A tyrosine stands out on a helix of the target, 50S ribosomal protein L17 from Bacteria candidate phyla, amid leucines, charged residues and a nearby strand. The binder is a 94-residue minibinder. All structures and binding outcomes here come from computation, not from experiment.

Target sequence: MSQRPKAPTFGRIKKRRESMVRNLVLSVILYEKVTTTITKAKAALPMLERLTHRAKTGDLAAKHYLMQRLFNNELLVKKLIKEIAPRYAKKTGGYLRVIKLKPRVGDNAALARIEYV

Starting binder: SEEEENERAMEALEAEFEELLRRLEALAAAGSREAASILRHLRRDYGSFEGFRQGGQPSLLFAGEVIEPTPELVIERFRTVLRLVRDFVEEEEA

In silico complex, binder last:
Amino acid sequence: MSQRPKAPTFGRIKKRRESMVRNLVLSVILYEKVTTTITKAKAALPMLERLTHRAKTGDLAAKHYLMQRLFNNELLVKKLIKEIAPRYAKKTGGYLRVIKLKPRVGDNAALARIEYV
Amino acid sequence: SEEEENERAMEALEAEFEELLRRLEALAAAGSREAASILRHLRRDYGSFEGFRQGGQPSLLFAGEVIEPTPELVIERFRTVLRLVRDFVEEEEA
């Protein structure tokens, strides 16, 4: 049986999935309500909670932390600090929720909406 | 009609996007590192308005989602991005 060297490596698949989760985090900060797979929503949730929590202090240290984690995206860091985090001044967590949705017709993907509360 | 309203909204968004890009370029040329960074992110992450209108999906606009976007959602998302850019530009120019 001949070798077929065309299959992608697991390393490439893992790196693409991590990039999609990273982009999902940015999208949720930007749009505040997005629909994706349950797996991606669950993967993104801890990071979103952590970033939102850190944004509540709004000081220079928080800005530097957020800039590093959000790839120096000035608009998103500013939105998180100035628009999103102030809504949750009296909460210590639970800033977002994940809601299971009906599977998508056709490919039967397990869908979820991740949104700020 | 609803199609005519969406086309008018998209035309307005395109004009606003071009205006804000010019203002960002001016701020970057005047020394704003933040404006230069925002320009880089817009060009890399959101693609061009033309690619957007032709049904392309810029990596950040819908990159984490698993749905077929409607014209109304596309318009809403573009308005969100442009509001953030406009707020920055107006603050920096003040």

Each variant mutates the baseline, the best binder so far, and is compared with it.

## Variant 1

What does L60I do in the binder's loop?

Result: Predicted affinity is essentially unchanged, so the baseline stays. Leu60 lies against target Leu26, with a backbone hydrogen bond to target Ser27. Ile60 meets target Leu30 instead, perhaps an even trade.

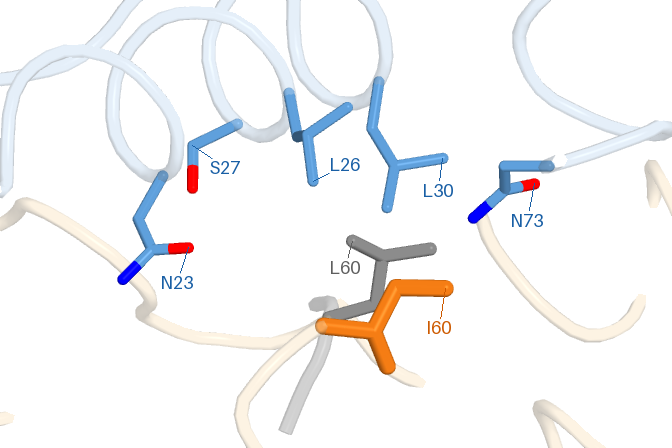
L60I near target Leu26, Ser27 and Leu30, with the old side chain gray, the new one orange and target residues blue. Only one of the repeated predictions is pictured each time, with dashes for its possible hydrogen bonds; the text goes by what most predictions agree on, which may be fewer bonds.

## Variant 2

Can lysine stand in for arginine with R83K, in helix 3?

Result: The mutation is expected to reduce affinity and is dropped. Binder Arg83 forms a salt bridge with target Glu83, while lysine makes no lasting contact. Arginine's longer reach probably matters.

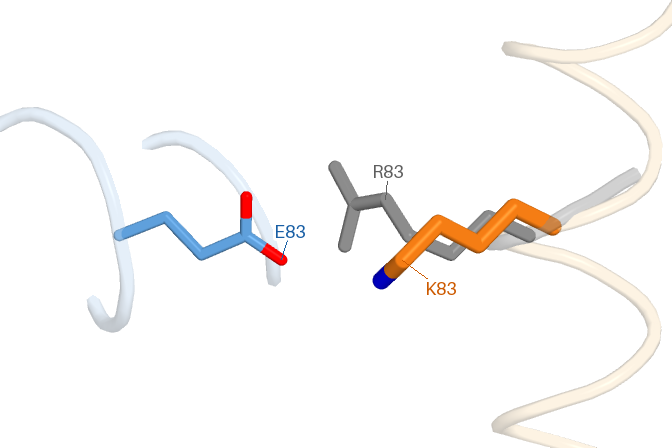
R83K beside target Glu83.

## Variant 3

How does R77I, also in helix 3, fare?

Result: Predicted affinity is far lower, and Arg77 stays. Both side chains rest against target Tyr31, but elsewhere hydrogen bonds to target Asn72 and Thr36 vanish, despite a new salt bridge to target Lys40. Branched isoleucine may disturb how the binder sits.

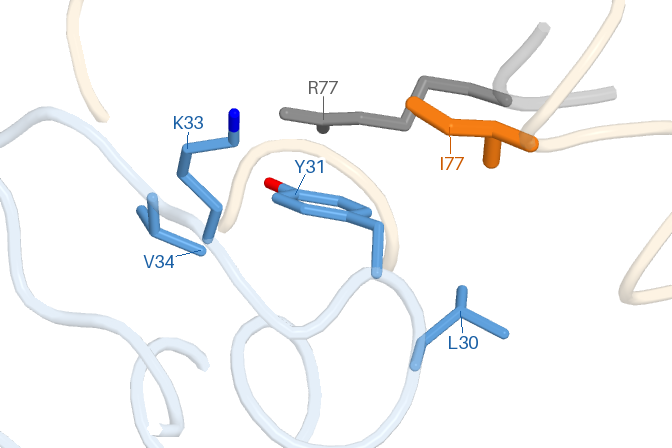
R77I near target Tyr31 and Lys33.

## Variant 4

What happens when T80W puts a large ring on helix 3?

Result: It is inferior by the score and is discarded. Threonine and tryptophan both contact target Tyr31, so the bulk gains no new partner. The contacts do not explain the decline.

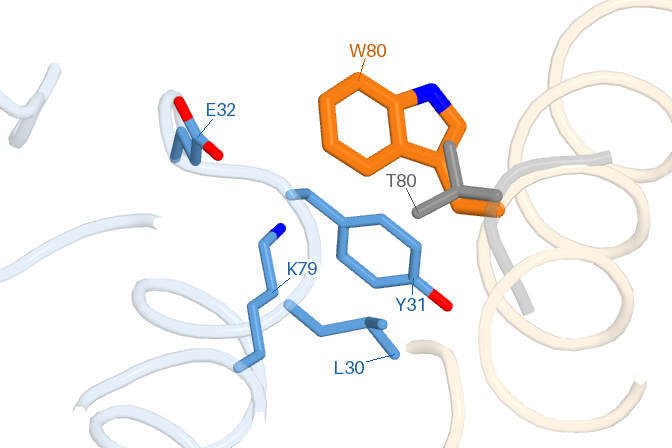
T80W near target Leu30 and Tyr31.

## Variant 5

How do E34A in helix 2 and L84Y in helix 3 combine?

Result: The pair is predicted to weaken binding and is not kept. Ala34 still touches target Glu74, without the like charge. Tyr84 hydrogen-bonds to target Lys79 and Glu83 but gives up leucine's contact with target Leu75. That hydrophobic loss may outweigh the polar gains, though neither mutation is tested alone.

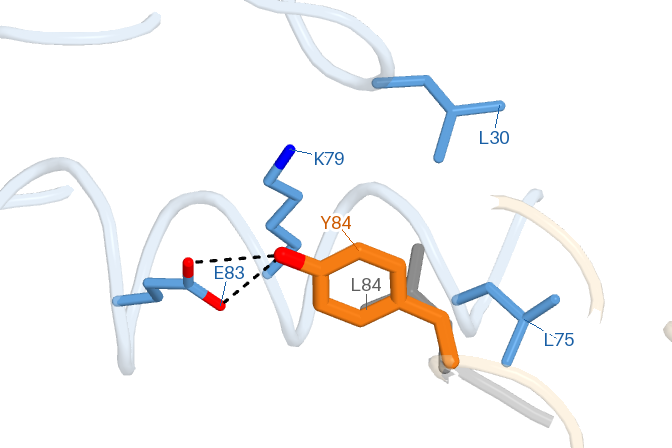
L84Y among target Leu75, Lys79 and Glu83.

## Variant 6

What follows from I38Y and H41F in helix 2?

Result: Together they are expected to enhance affinity, and they become the baseline. Tyr38 keeps isoleucine's contacts with target Glu74 and Leu75. Phe41 loses histidine's hydrogen bond to the target Phe71 backbone but reaches target Leu75, a suitable partner for a nonpolar ring.

Nearby, binder Glu34 gains a salt bridge with target Lys78, and binder Ser37 a hydrogen bond to the target Glu74 backbone. The two rings may seat this helix more snugly.

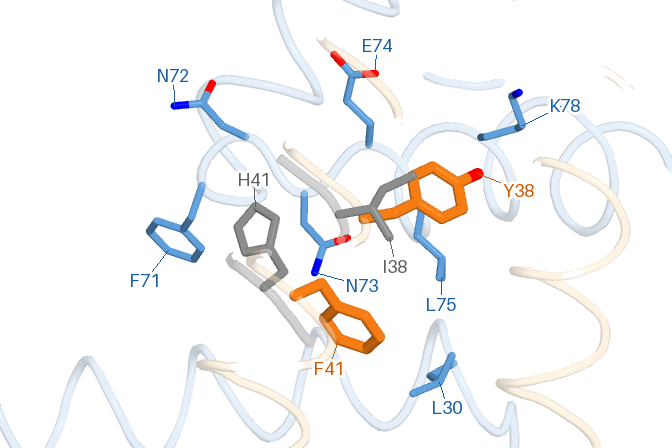
I38Y and H41F near target Asn73, Glu74 and Leu75.

## Variant 7

What do the loop mutations L60G and I67D do?

Result: Predicted affinity holds about level, and neither is adopted. Leu60's contacts with target Asn23, Leu26 and Ser27 disappear, as do Ile67's with target Thr35 and Arg104. Both side chains appear dispensable.

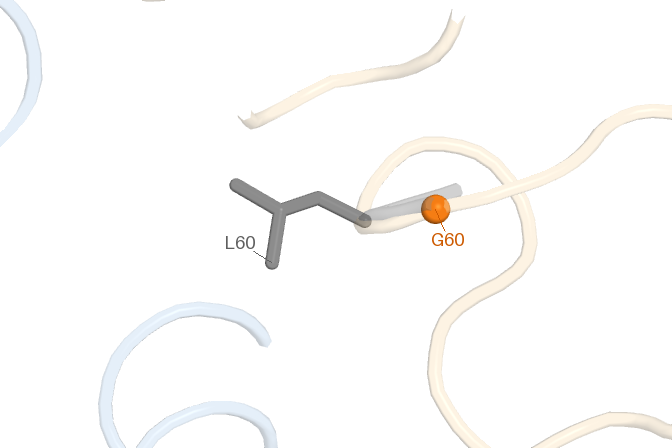
L60G, with the old binder laid onto the new pose and no target residue close enough to draw.

## Variant 8

And if L60G comes with the reversion Y38I?

Result: This variant is inferior by the score, so the baseline stands. Gly60 again loses leucine's contacts. Ile38 still meets target Glu74 and Leu75, but the bonds that binder Glu34 and Ser37 gained in variant 6 are gone. Since L60G was tolerated in variant 7, losing tyrosine is the likelier cause.

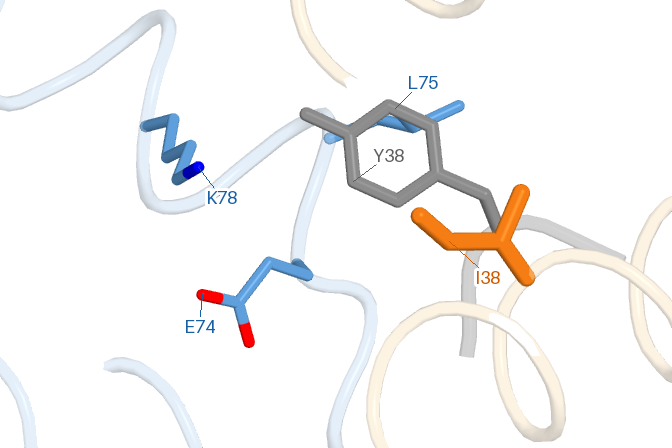
Y38I near target Glu74, Leu75 and Lys78.

## Variant 9

What is the effect of D45M in helix 2?

Result: D45M is predicted to strengthen binding and joins the baseline. Asp45 only grazes target Asn73, and Met45 only grazes target Tyr31. Removing a charge at the interface's edge may help, but these faint contacts do not settle the reason.

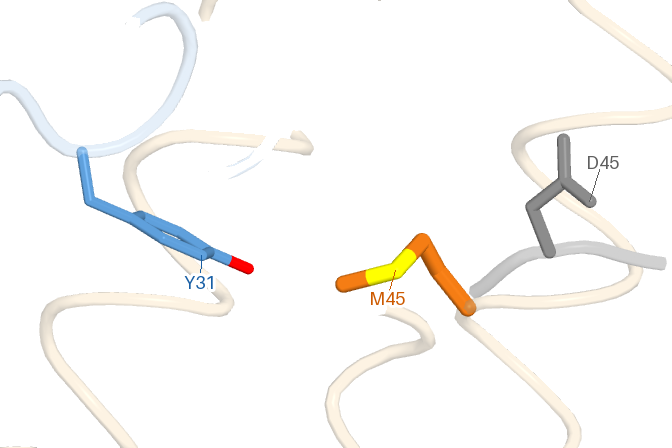
D45M near target Tyr31, with the old binder laid onto the new pose.

## Variant 10

How does the loop respond to Q57D with L60G?

Result: Predicted affinity is higher, and both mutations are carried forward. Neither position holds a steady target contact in the baseline or the variant. Elsewhere, binder Phe41 gains contact with target Leu30. An indirect effect through loop shape is plausible, but the credit cannot be divided.

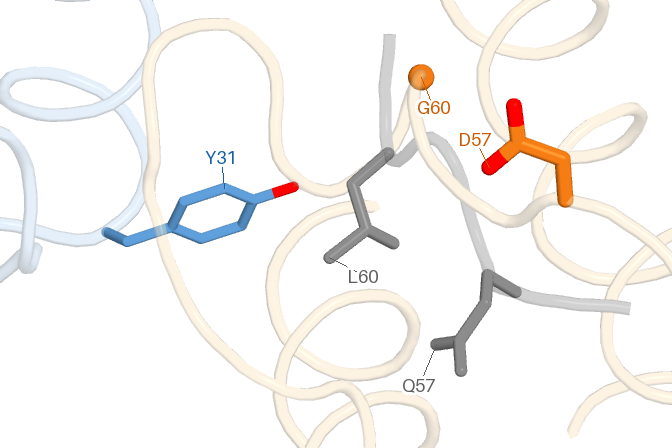
Q57D and L60G, shown with target Tyr31.

## Variant 11

What does a hydrophobic loop residue, from E65L, bring?

Result: It is expected to reduce affinity, so Glu65 remains. Glutamate lies against target Val34, whereas leucine just brushes target Thr35. Neighboring binder Val66 loses its backbone hydrogen bond with target Thr35, suggesting a looser hold on the strand.

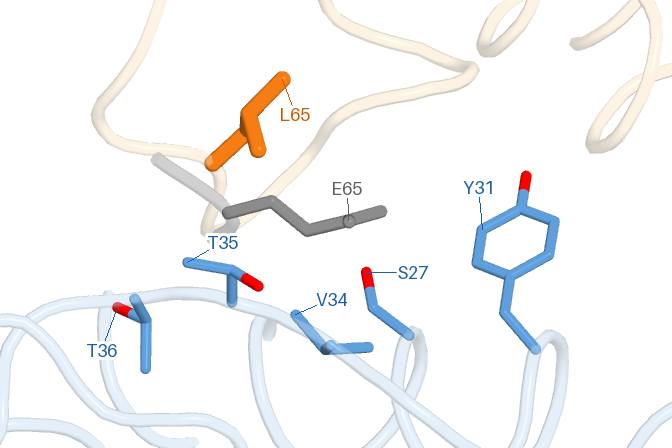
E65L near target Val34 and Thr35.

## Variant 12

How do R77G and V85L play out in helix 3?

Result: The pair is about equal by the score and is not retained. Gly77 gives up target Tyr31 and scarcely reaches target Leu30, while Leu85 turns valine's faint contact with target Leu75 into a full one. The binder shifts position, so gains may offset losses.

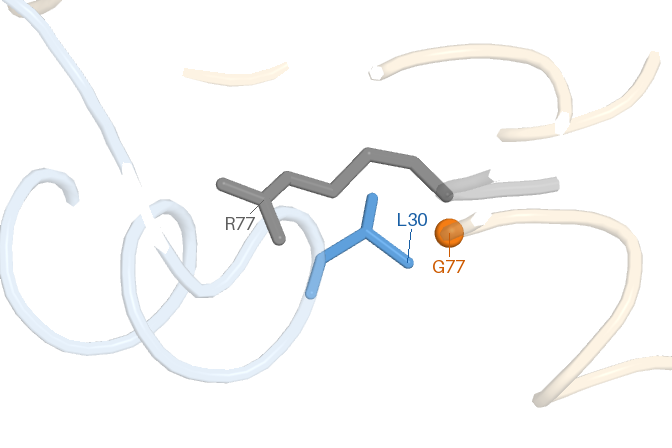
R77G near target Leu30, with the old binder laid onto the new pose.

## Variant 13

What comes of the smaller side chains in F41L and E65D?

Result: They are predicted to weaken binding greatly, and both are dropped. Phe41 spans target Leu30 and Leu75, but leucine reaches only the latter. Asp65 loses target Val34, and binder Ser37 loses its hydrogen bonds to target Asn72 and Glu74. Either shortening could be responsible.

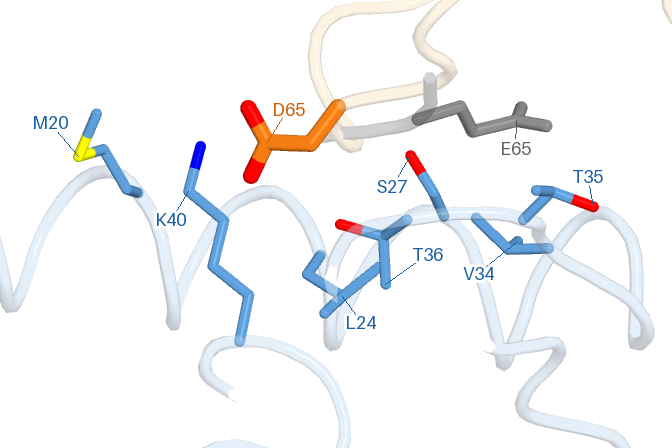
E65D near target Leu24, Val34 and Thr35.

## Variant 14

How does a larger ring, from Y38W, fare in helix 2?

Result: Predicted affinity is much lower, and Tyr38 stays. Tryptophan keeps target Leu75 but loses target Glu74, and binder Ser37 again loses both hydrogen bonds. The double ring probably does not fit where tyrosine does.

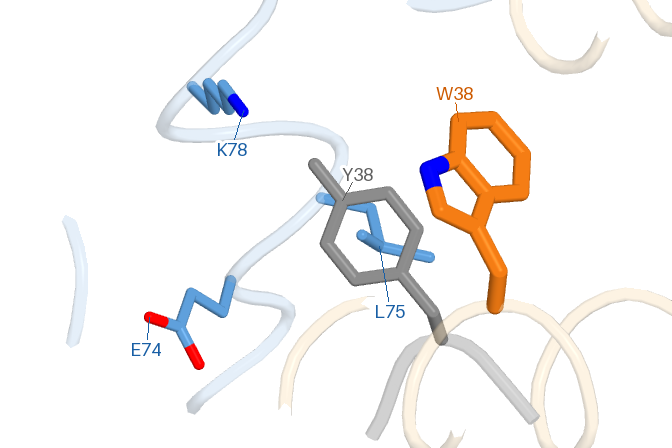
Y38W near target Glu74, Leu75 and Lys78.

## Variant 15

What happens when E34R and V66K add positive charge?

Result: The variant is far inferior by the score and is set aside. Arg34 forms a salt bridge with target Glu74, replacing the one to target Lys78, while binder Ser37's hydrogen bonds disappear. Lys66 keeps valine's contacts and pairs with target Asp107, but sits near positive target Arg104. The new salt bridges apparently cannot make up for these costs.

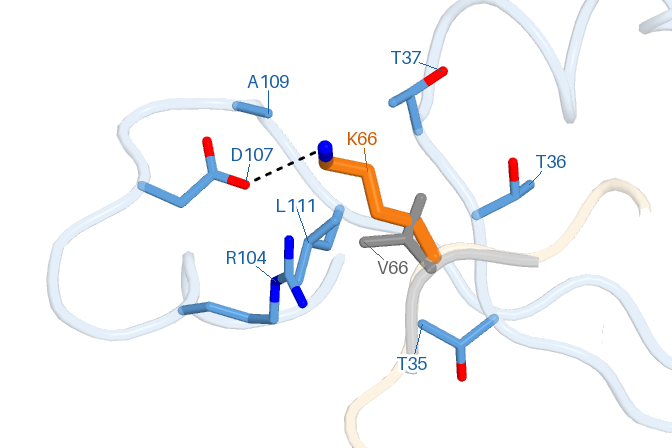
V66K near target Thr35, Arg104, Asp107 and Leu111.

## Variant 16

What about the reversion F41H with A94Q at the binder's tip?

Result: The combination is expected to reduce affinity sharply and is not kept. His41 touches target Asn73 in place of target Leu30 and Leu75. Position 94 has no lasting contact either way, so losing phenylalanine's hydrophobic packing is the likelier explanation.

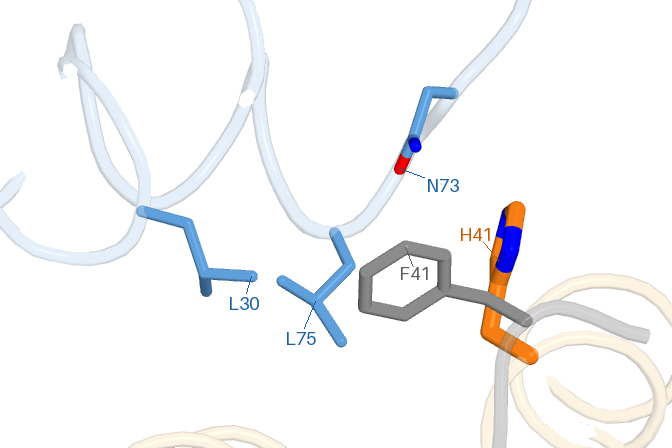
F41H among target Leu30, Asn73 and Leu75.

## Variant 17

How do E65R in the loop and R77K in helix 3 fare?

Result: Predicted affinity is far lower, leaving the baseline in place. Lys77 preserves the contact with target Tyr31. Arg65 loses target Val34, and binder Val66 loses its backbone bond to target Thr35. This echoes E65L, though R77K may contribute.

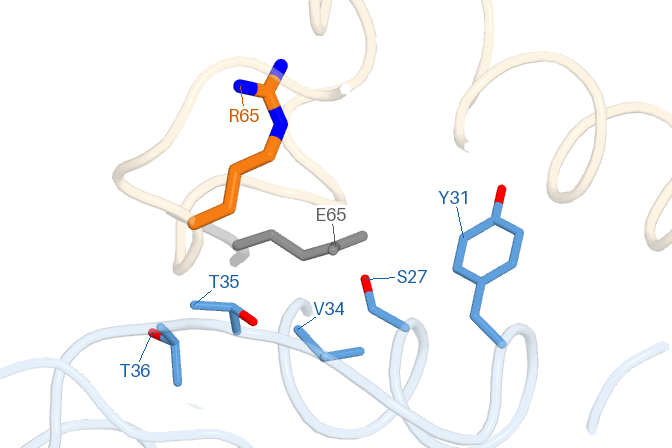
E65R near target Val34, Thr35 and Thr36.

## Variant 18

What does Y38I do alongside the loop mutation I67A?

Result: The pair is predicted to weaken binding markedly and is discarded. Ile38 keeps target Leu75 but loses target Glu74, and the same neighboring bonds vanish as in variant 8. Ile67 has no steady contact here and alanine only skims target Thr35, which points toward position 38.

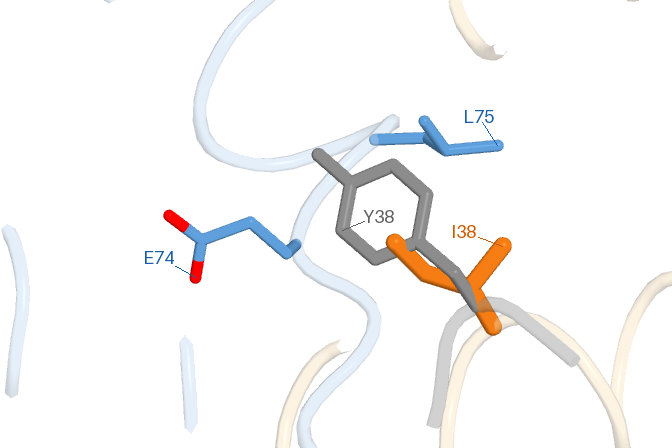
Y38I near target Glu74 and Leu75, with the old binder laid onto the new pose.

## Variant 19

What does L84P do within helix 3?

Result: It is greatly inferior by the score, and Leu84 stays. Proline keeps target Leu75 but loses target Lys79. Lacking a backbone amide hydrogen, it probably also distorts the helix.

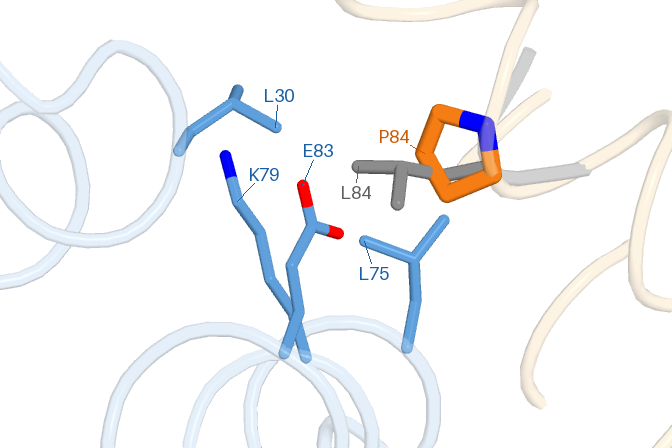
L84P near target Leu75 and Lys79.

## What the target wants

The best design is variant 10, carrying I38Y, H41F, D45M, Q57D and L60G. Its interface is modelled with confidence, and its predicted affinity is far higher than the starting binder's.

Final binder: SEEEENERAMEALEAEFEELLRRLEALAAAGSREAASYLRFLRRMYGSFEGFRQGGDPSGLFAGEVIEPTPELVIERFRTVLRLVRDFVEEEEA

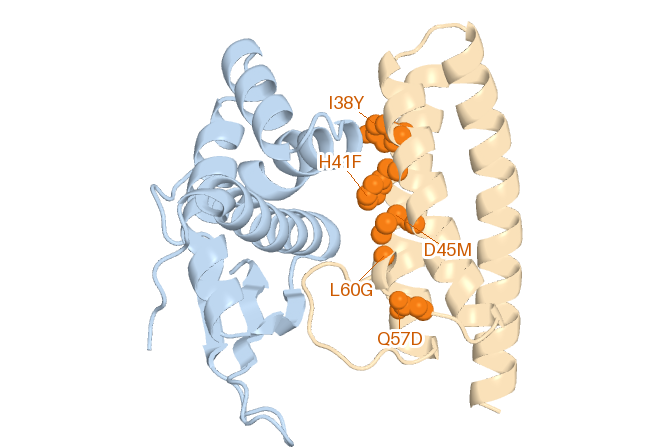
The final complex, with the target pale blue, the binder pale orange and side chains that differ from the start as orange spheres.

The predictions favor hydrophobic cover for target Leu30 and Leu75, supplied by binder Tyr38, Phe41 and Leu84. Around this patch, binder Ser37 hydrogen-bonds to the target backbone at Asn72 and Glu74, and binder Glu34 and Arg83 pair with target Lys78 and Glu83. Binder Arg77 and Thr80 rest against target Tyr31, while binder Glu65 and Val66 hold the target strand at Val34 and Thr35.

Away from these anchors, the predictions favor methionine at binder position 45 and aspartate at 57 together with glycine at 60. They disfavor tryptophan at 38 or 80, isoleucine at 77, lysine at 83 and proline at 84. Every variant that replaces Tyr38, Phe41 or Glu65 also fares worse, often with the loss of a neighbor's hydrogen bond to the target backbone.